# Fitting a nanobody to a HicB family antitoxin

The surface covered by this nanobody lies where the β-strands of a bacterial HicB family antitoxin meet a neighboring helix.

Target sequence: MKNYFEYKGYIGTVEFSAEDKIFFGKIQGINDLVTFEGSSVDELEKSFQESVLDYLDTCVSLNKAPEKVFKGSFNVRISKELHQKTALLAFKKGLNLNDIVKEALNYIVKHEEVLG

Starting nanobody: QVQLVESGGGLVQAGGSLRLSCAASGFTVGIKGFAWFRRAPGKEREFVAAIFWYSGRTFYTDSVKGRFTISRDHAKNTVSLQMNSLRPEDTAVYYCAATDEFSYRRSESNYGYWGQGTRVTVSA

Computed backbone of the complex, before any changes:
């Protein structure tokens, strides 16, 4: 079940205002405030996509790099034992630790069943 | 420091047309959207139309769709509202508003900069 929209690498939230009787949302995970609204879910999704395009066009016009939700890096915390085993495996294979983690994440994304 | 000045209001007969203009001056670099709101006598101010400054995408309240057209002119730093097929219920003070956020919500709270308004009177 999804309660968000995705378009061009951006995540848009879905909310409802009972007082105003309108759906609204914002782009999540960036500091720039980008909002959108619609009177139906379909209209809200279209509005989200148009807001993403407008955000990108505005960034170009202002010579501003658009903020990205997914930068390709993040921090994880793992046990000392897993860290040691993973580092030793990387050494055995002539890879760095980052290479091992990338392969593991890629496998999980393609094999969701291992998560239950 | 952003200043908005409306012009083009006046008296017009029902079925007629008017074109409102909003000139933006001062430090306008961060402005991303403009809107027109109106306040009829004895009523709260209501949303009329909005335009994204860079993309040109527009939004209208239902009661003016097909009759009003919002537009922008980058060279003149102006936003215009062409009002056709005017009705007595369109009588109001019309306000230009601007926002430095990537937003086109209809709420007044989305807009941080406001003009003083221009009066439009539509006679029966």
């Amino acid at each position: 079940m999804k309660n968000y929209f995705e378009y061009k690498g951006y995540i848009g939230t879905v909310e409802f205002s009972a007082e105003d009787k309108i759906f609204f949302g914002k782009i999540q995970g960036i500091n720039d405030l980008v909002t959108f609204e619609g009177s139906s879910v379909d209209e809200l999704e279209k509005s989200f996509q148009e807001s993403v395009l407008d955000y990108l066009d505005t960034c170009v016009s202002l010579n501003k790099a658009p903020e990205k939700v997914f930068k390709g890096s993040f921090n994880v915390r793992i046990s000392k034992e897993l860290h040691q085993k993973t580092a030793l495996l990387a050494f055995k294979k002539g890879l760095n630790l980052n290479d091992i983690v990338k392969e593991a994440l890629n496998y999980i994304v393609k094999h969701e069943e291992v998560l239950g | 420091q952003v200043q908005l000045v409306e012009s083009g209001g006046g008296l017009v007969q029902a079925g007629g047309s008017l074109r409102l203009s909003c000139a933006a001056s001062g430090f306008t670099v961060g402005i991303k959207g403009f809107a027109w709101f109106r306040r009829a006598p004895g009523k709260e101010r209501e949303f009329v139309a909005a335009i994204f400054w860079y993309s040109g995408r527009t939004f209208y309240t239902d009661s003016v769709k097909g009759r009003f057209t919002i537009s922008r002119d980058h060279a003149k730093n102006t936003v215009s509202l062409q009002m056709n097929s005017l009705r007595p219920e369109d009588t109001a003070v019309y306000y230009c508003a601007a926002t430095d956020e990537f937003s086109y919500r209809r709420s007044e709270s989305n807009y941080g900069y406001w003009g003083q308004g221009t009066r439009v009177t539509v006679s029966a």

Every structure and every shift in binding described here comes from prediction, not measurement. Each round alters the template, meaning the best design so far. Residues are numbered sequentially along each chain, without an antibody scheme, and belong to the binder unless marked as the target's.

## Round 1: Y54N

Asparagine replaces Tyr54 in CDR2, whose contacts are unknown because the starting design cannot be placed reliably. The predicted outcome for engagement of the target is a loss. The variant's position is also uncertain, so no contact explains the result.

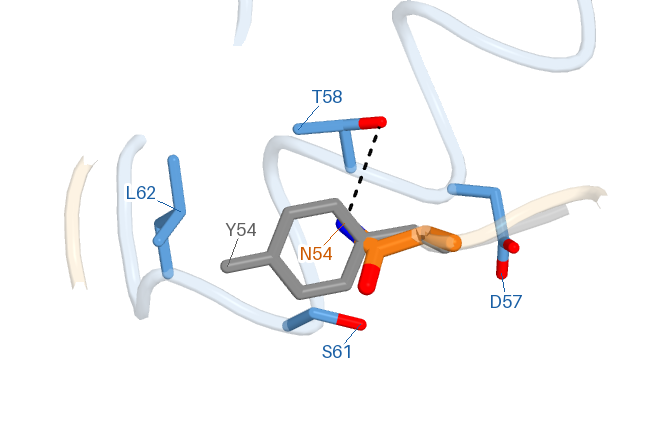
Y54N is shown near target Asp57, Thr58, Ser61 and Leu62, with the old side chain gray, the new one orange and target residues blue. Dashes in these pictures mark polar contacts in a single prediction; the description keeps to bonds found in a majority of the models.

## Round 2: E101I

Glu101 in CDR3, likewise without known partners, becomes isoleucine. The variant is predicted to be a stronger binder and becomes the template. A defined complex emerges, with Ile101 against target Leu33. That hydrophobic strand residue probably suits a hydrocarbon neighbor better than a carboxylate, which is costly to remove from water.

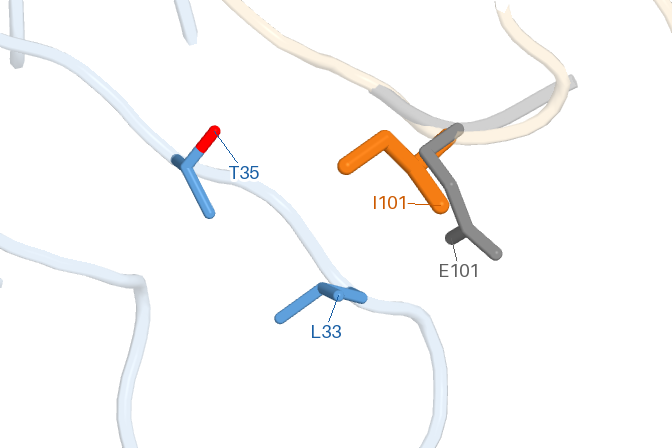
E101I is shown beside target Leu33 and Thr35.

## Round 3: I101T

Ile101, resting on target Leu33, becomes threonine. The model expects binding to fall, so isoleucine stays. The complex is again poorly defined. Threonine keeps the branched shape but is smaller and more polar, suggesting that nonpolar surface matters here.

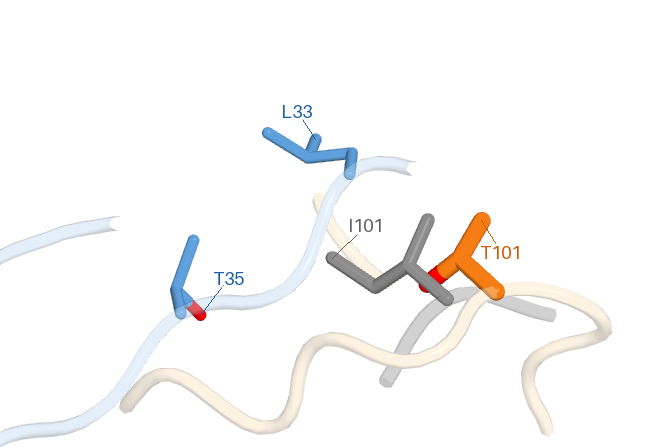
I101T appears with target Leu33 and Thr35.

## Round 4: S103E

Glutamate replaces Ser103, which hydrogen-bonds to target Thr35. Computed affinity decreases relative to the template, and the variant has no dependable placement. A long, charged side chain may be unable to reproduce serine's short-range bond.

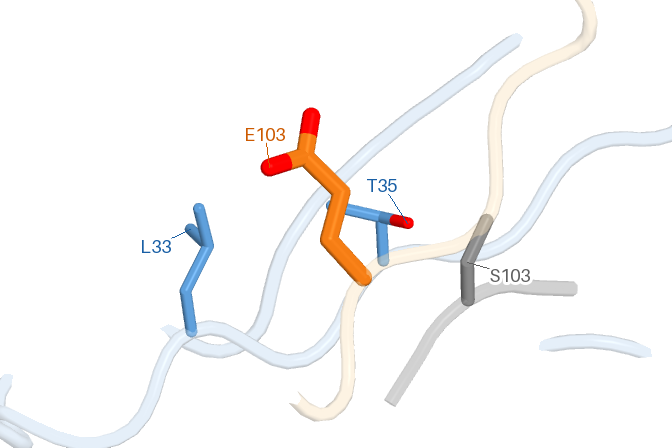
S103E is drawn near target Leu33 and Thr35.

## Round 5: F52L+Y104W+R106E

In the template, Phe52 touches target Asp54. Tyr104 pairs its backbone with target Thr35 and lies against target Phe36 and Glu50, while Arg106 meets target Glu37 through packing and a backbone hydrogen bond.

The variant is predicted to bind less strongly than the template, and its contacts are unresolved. Glu106 might repel target Glu37, but the three changes cannot be separated.

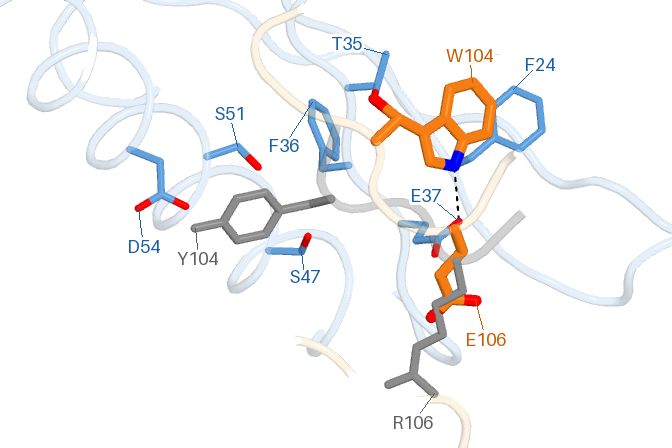
Y104W and R106E are shown with target residues including Phe36, Glu37 and Asp54.

## Round 6: Y104R

Arginine replaces Tyr104, the ring lying against target Phe36 and Glu50. The predicted outcome is a large improvement, and this variant becomes the template.

Arg104 preserves that packing and the backbone bond to target Thr35, touches target Ser51 and forms a salt bridge with target Asp54. Nearby, Arg57 gains a salt bridge to target Glu50 and Phe102 reaches target Asp54, although Arg106 loses its backbone bond to target Glu37. Arginine probably fits because its long stem can pack as the ring does while its positive tip complements the acidic helix.

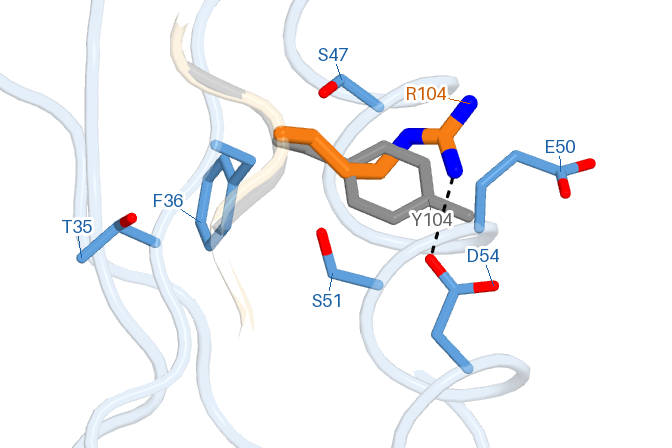
Y104R appears among target Thr35, Phe36, Glu50, Ser51 and Asp54.

## Round 7: R105L

Leucine replaces Arg105, which lies across target Phe24, Thr35 and Phe36 and forms a salt bridge with target Glu37. The variant is predicted to be a much weaker binder than the template, with no clear docking position. Leucine offers hydrophobic surface, so the likely deficits are charge and reach.

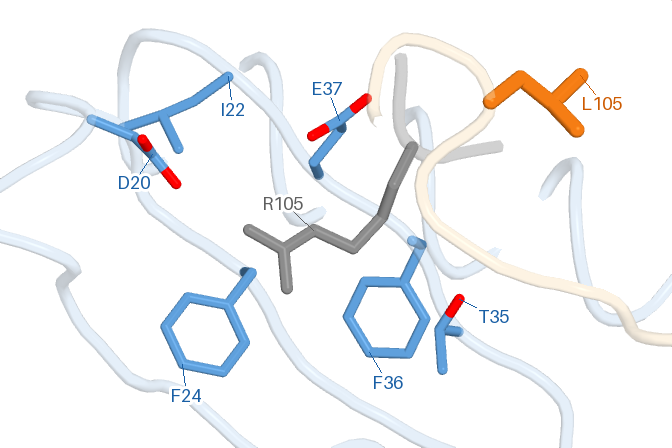
R105L is shown near target Asp20, Phe24, Phe36 and Glu37.

## Round 8: F52L+Y54R+F102Y

All three original residues touch the target helix: Phe52 at target Asp54, Tyr54 at target Thr58, Ser61 and Leu62, and Phe102 at target Asp54, Tyr55 and Thr58. Phe102 also contacts target Asp32 and Val34 and pairs with the strand backbone.

The model expects binding to fall sharply, and no reliable complex emerges. Disturbed packing along the helix is plausible, though no single change can be blamed.

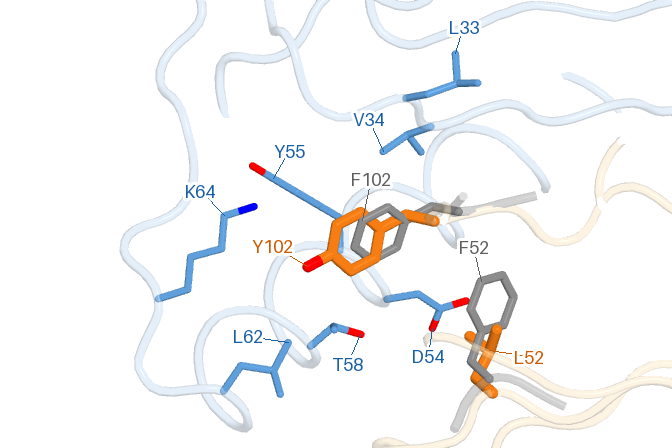
F102Y and F52L appear with target Val34, Asp54, Tyr55 and Thr58.

## Round 9: R57I

Isoleucine replaces Arg57 in CDR2, which forms salt bridges with target Glu50, Asp54 and Asp57 and hydrogen-bonds to the backbone of target Leu53. Predicted affinity decreases greatly relative to the template.

Ile57 still touches target Glu50 and Asp54 but cannot balance their charge. Arg104 shifts its salt bridge from target Asp54 to target Glu50. Packing alone seems a poor substitute for a positive charge on this helix face.

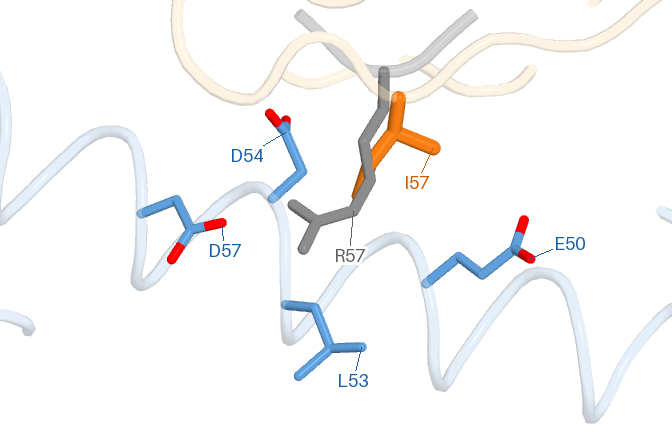
R57I is drawn against target Glu50, Leu53, Asp54 and Asp57.

## Round 10: V29D+F102L+N110V

Val29 in CDR1 touches target Leu62, Phe102 sits between target Val34 and the helix, and Asn110 grazes target Thr35. The variant is predicted to bind more strongly, and all three changes enter the template.

Leu102 keeps the backbone bonds to target Leu33 and Thr35 and nestles against target Val34, Tyr55 and Thr58. Neither Asp29 nor Val110 makes a lasting contact. Tyr54 gains a backbone hydrogen bond with target Ser61 and Arg104 adds a salt bridge to target Glu50, while Ser55 loses its hydrogen bond to target Asp54. The smaller leucine may let the loops settle better, but its contribution is not isolated.

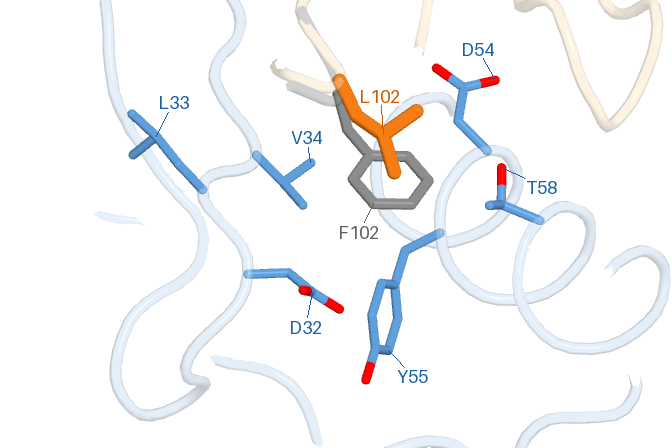
F102L is shown among target Leu33, Val34, Tyr55 and Thr58.

## Round 11: L102S+R104Y+R105I

Leu102 supplies hydrophobic packing, Arg104 pairs with target Glu50 and Asp54, and Arg105 now pairs with target Asp20 and Glu37. The predicted outcome of replacing them is a large loss. The variant cannot be positioned with confidence, perhaps because nonpolar bulk and positive charge disappear together.

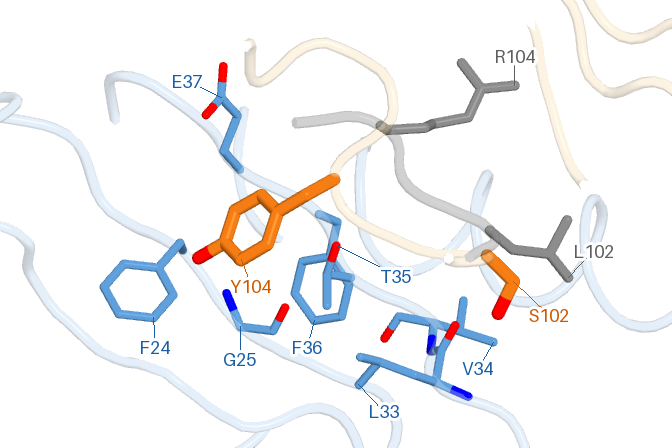
R104Y and L102S are overlaid on the template's pose near target Leu33, Val34, Thr35 and Phe36.

## Round 12: F52E

Glutamate replaces Phe52, which leans on target Asp54. The variant is predicted to be a far weaker binder than the template, and its placement is uncertain. The change probably both removes a packing surface and brings like charges together.

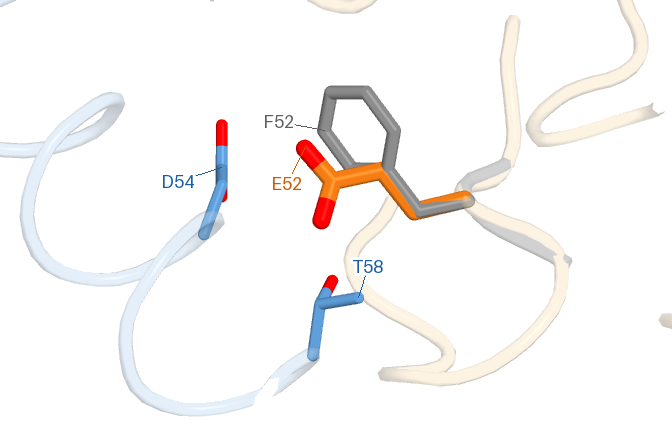
F52E is overlaid on the template's pose beside target Asp54 and Thr58.

## Round 13: S55D

Ser55, in contact with target Asp57, becomes aspartate. The model expects binding to fall. Asp55 keeps the contact but sets its negative charge close to target Asp54 and Asp57, and Tyr54 loses its bond to target Ser61. Repulsion is the likely cause.

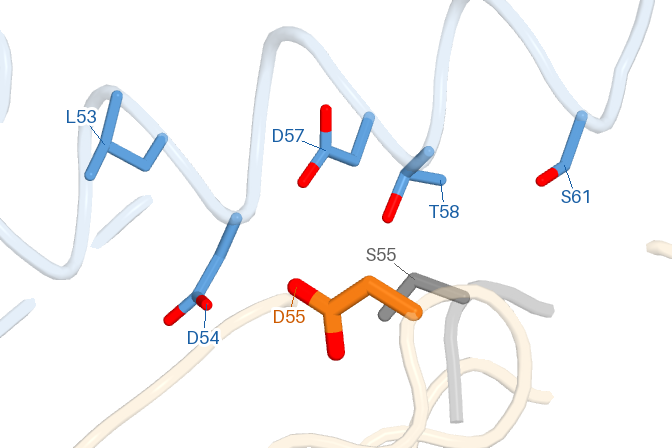
S55D appears near target Asp54, Asp57 and Ser61.

## Round 14: S109E

Glutamate replaces Ser109, a CDR3 residue with no persistent partner on the target. Computed affinity roughly matches that of the template, which is retained. Glu109 also stays clear of the target, suggesting that the cost of an added acid depends on its location.

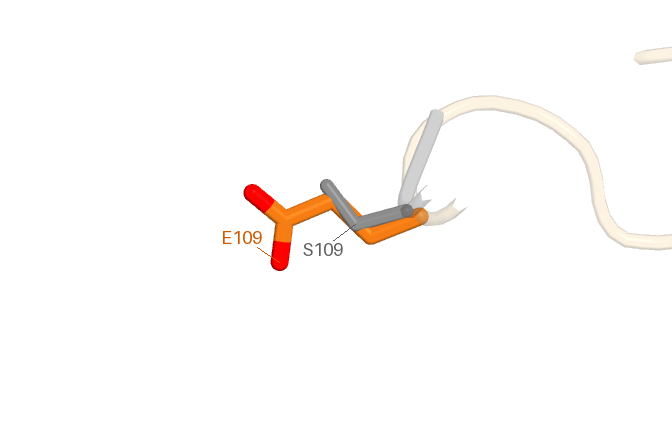
S109E is shown with no target residue near enough to draw.

## Round 15: S55H+L102K+R105H

Ser55 touches target Asp57, Leu102 rests on target Val34 and Tyr55, and Arg105 bridges target Asp20 and Glu37. The variant is predicted to bind far less strongly than the template and has no settled orientation. Burying lysine among hydrophobic groups and trading arginine for mostly neutral histidine could each contribute.

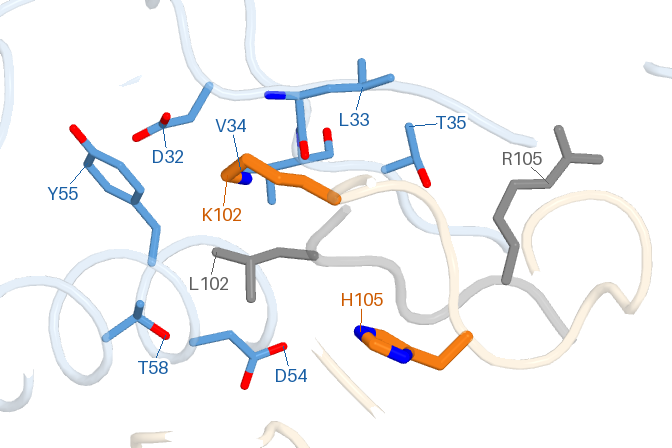
L102K and R105H are overlaid on the template's pose near target Val34, Thr35 and Tyr55.

## Round 16: L102F+S103T+R104Y

The original residues all hydrogen-bond to target Thr35, and Arg104 also reaches the helix acids. The predicted outcome is a large loss.

The strand hydrogen bonds survive and both rings pack against the target, but Tyr104 cannot form salt bridges with target Glu50 and Asp54. Round 6 makes the missing arginine a likely contributor, although the other changes may share responsibility.

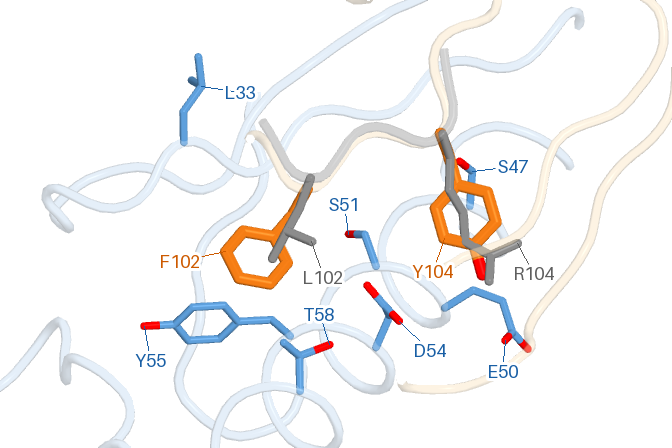
L102F and R104Y appear with target Glu50, Ser51, Asp54 and Tyr55.

## Round 17: S55K+S103T+R106V

Ser55 contacts target Asp57, Ser103 bonds to target Thr35, and Arg106 again has its backbone bond with target Glu37. The variant is predicted to be a much weaker binder than the template. Without a trustworthy complex the cause remains open, but a lysine near the acidic helix evidently does not guarantee a gain.

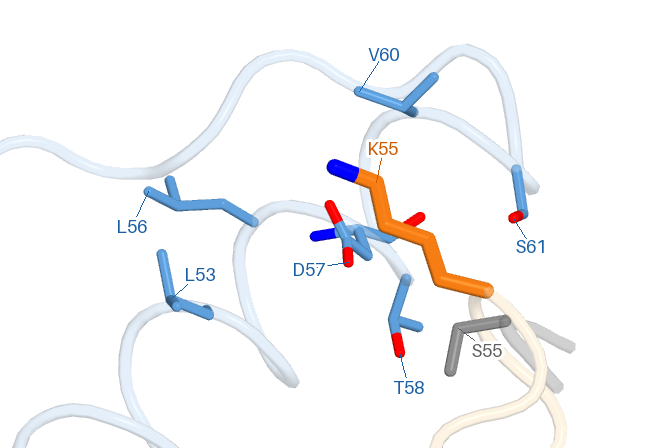
S55K is overlaid on the template's pose near target Leu53, Asp57 and Ser61.

## Round 18: Y54R+R57T+R104F

Tyr54 meets target Ser61 and Leu62, while Arg57 and Arg104 share target Glu50 and Asp54. The model expects binding to fall steeply, and the new contacts cannot be assigned. Losing both arginines is a plausible cause, in keeping with rounds 6 and 9.

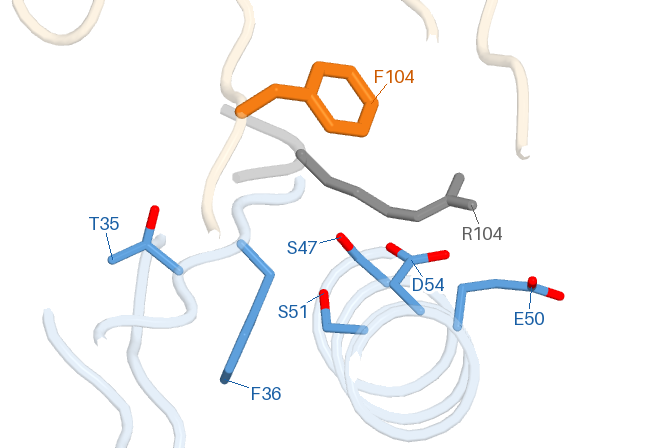
R104F is overlaid on the template's pose beside target Phe36, Glu50 and Asp54.

## The final design and what the target favors

The best design is the template from round 10, carrying V29D+E101I+F102L+R104R+N110V. It is predicted to bind far better than the starting nanobody, through a confidently modelled interface.

Final sequence: QVQLVESGGGLVQAGGSLRLSCAASGFTDGIKGFAWFRRAPGKEREFVAAIFWYSGRTFYTDSVKGRFTISRDHAKNTVSLQMNSLRPEDTAVYYCAATDILSRRRSESVYGYWGQGTRVTVSA

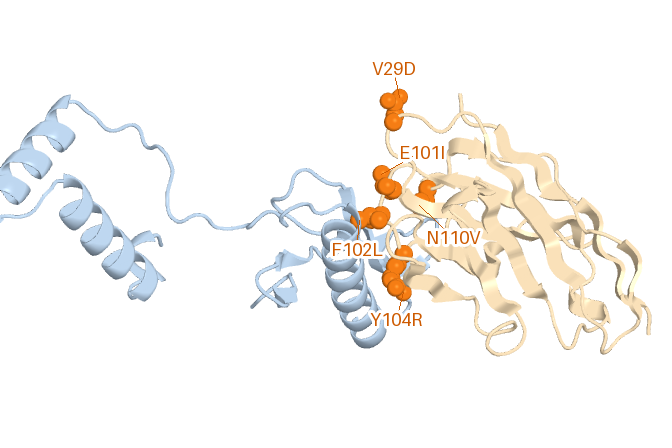
The final complex shows the target in pale blue and the binder in pale orange, with side chains that differ from the start as orange spheres.

The predictions favor a CDR3 that pairs its backbone with the target strand at Leu33 and Thr35. Along that stretch they favor hydrophobic side chains at binder positions 101 and 102, here isoleucine and leucine, followed by a small hydrogen-bonding serine at 103.

They also favor long, positive side chains facing the target's acids: Arg57 and Arg104 toward the helix, and Arg105 toward target Asp20 and Glu37. Phe52, Tyr54 and Ser55 complete the cover of the helix, and Arg106 extends the contact along the strand.

The changes to avoid are acids at binder positions 52, 55 and 103, polar residues at 101, and neutral replacements for the arginines at 57, 104 and 105, even when those replacements still pack against the target.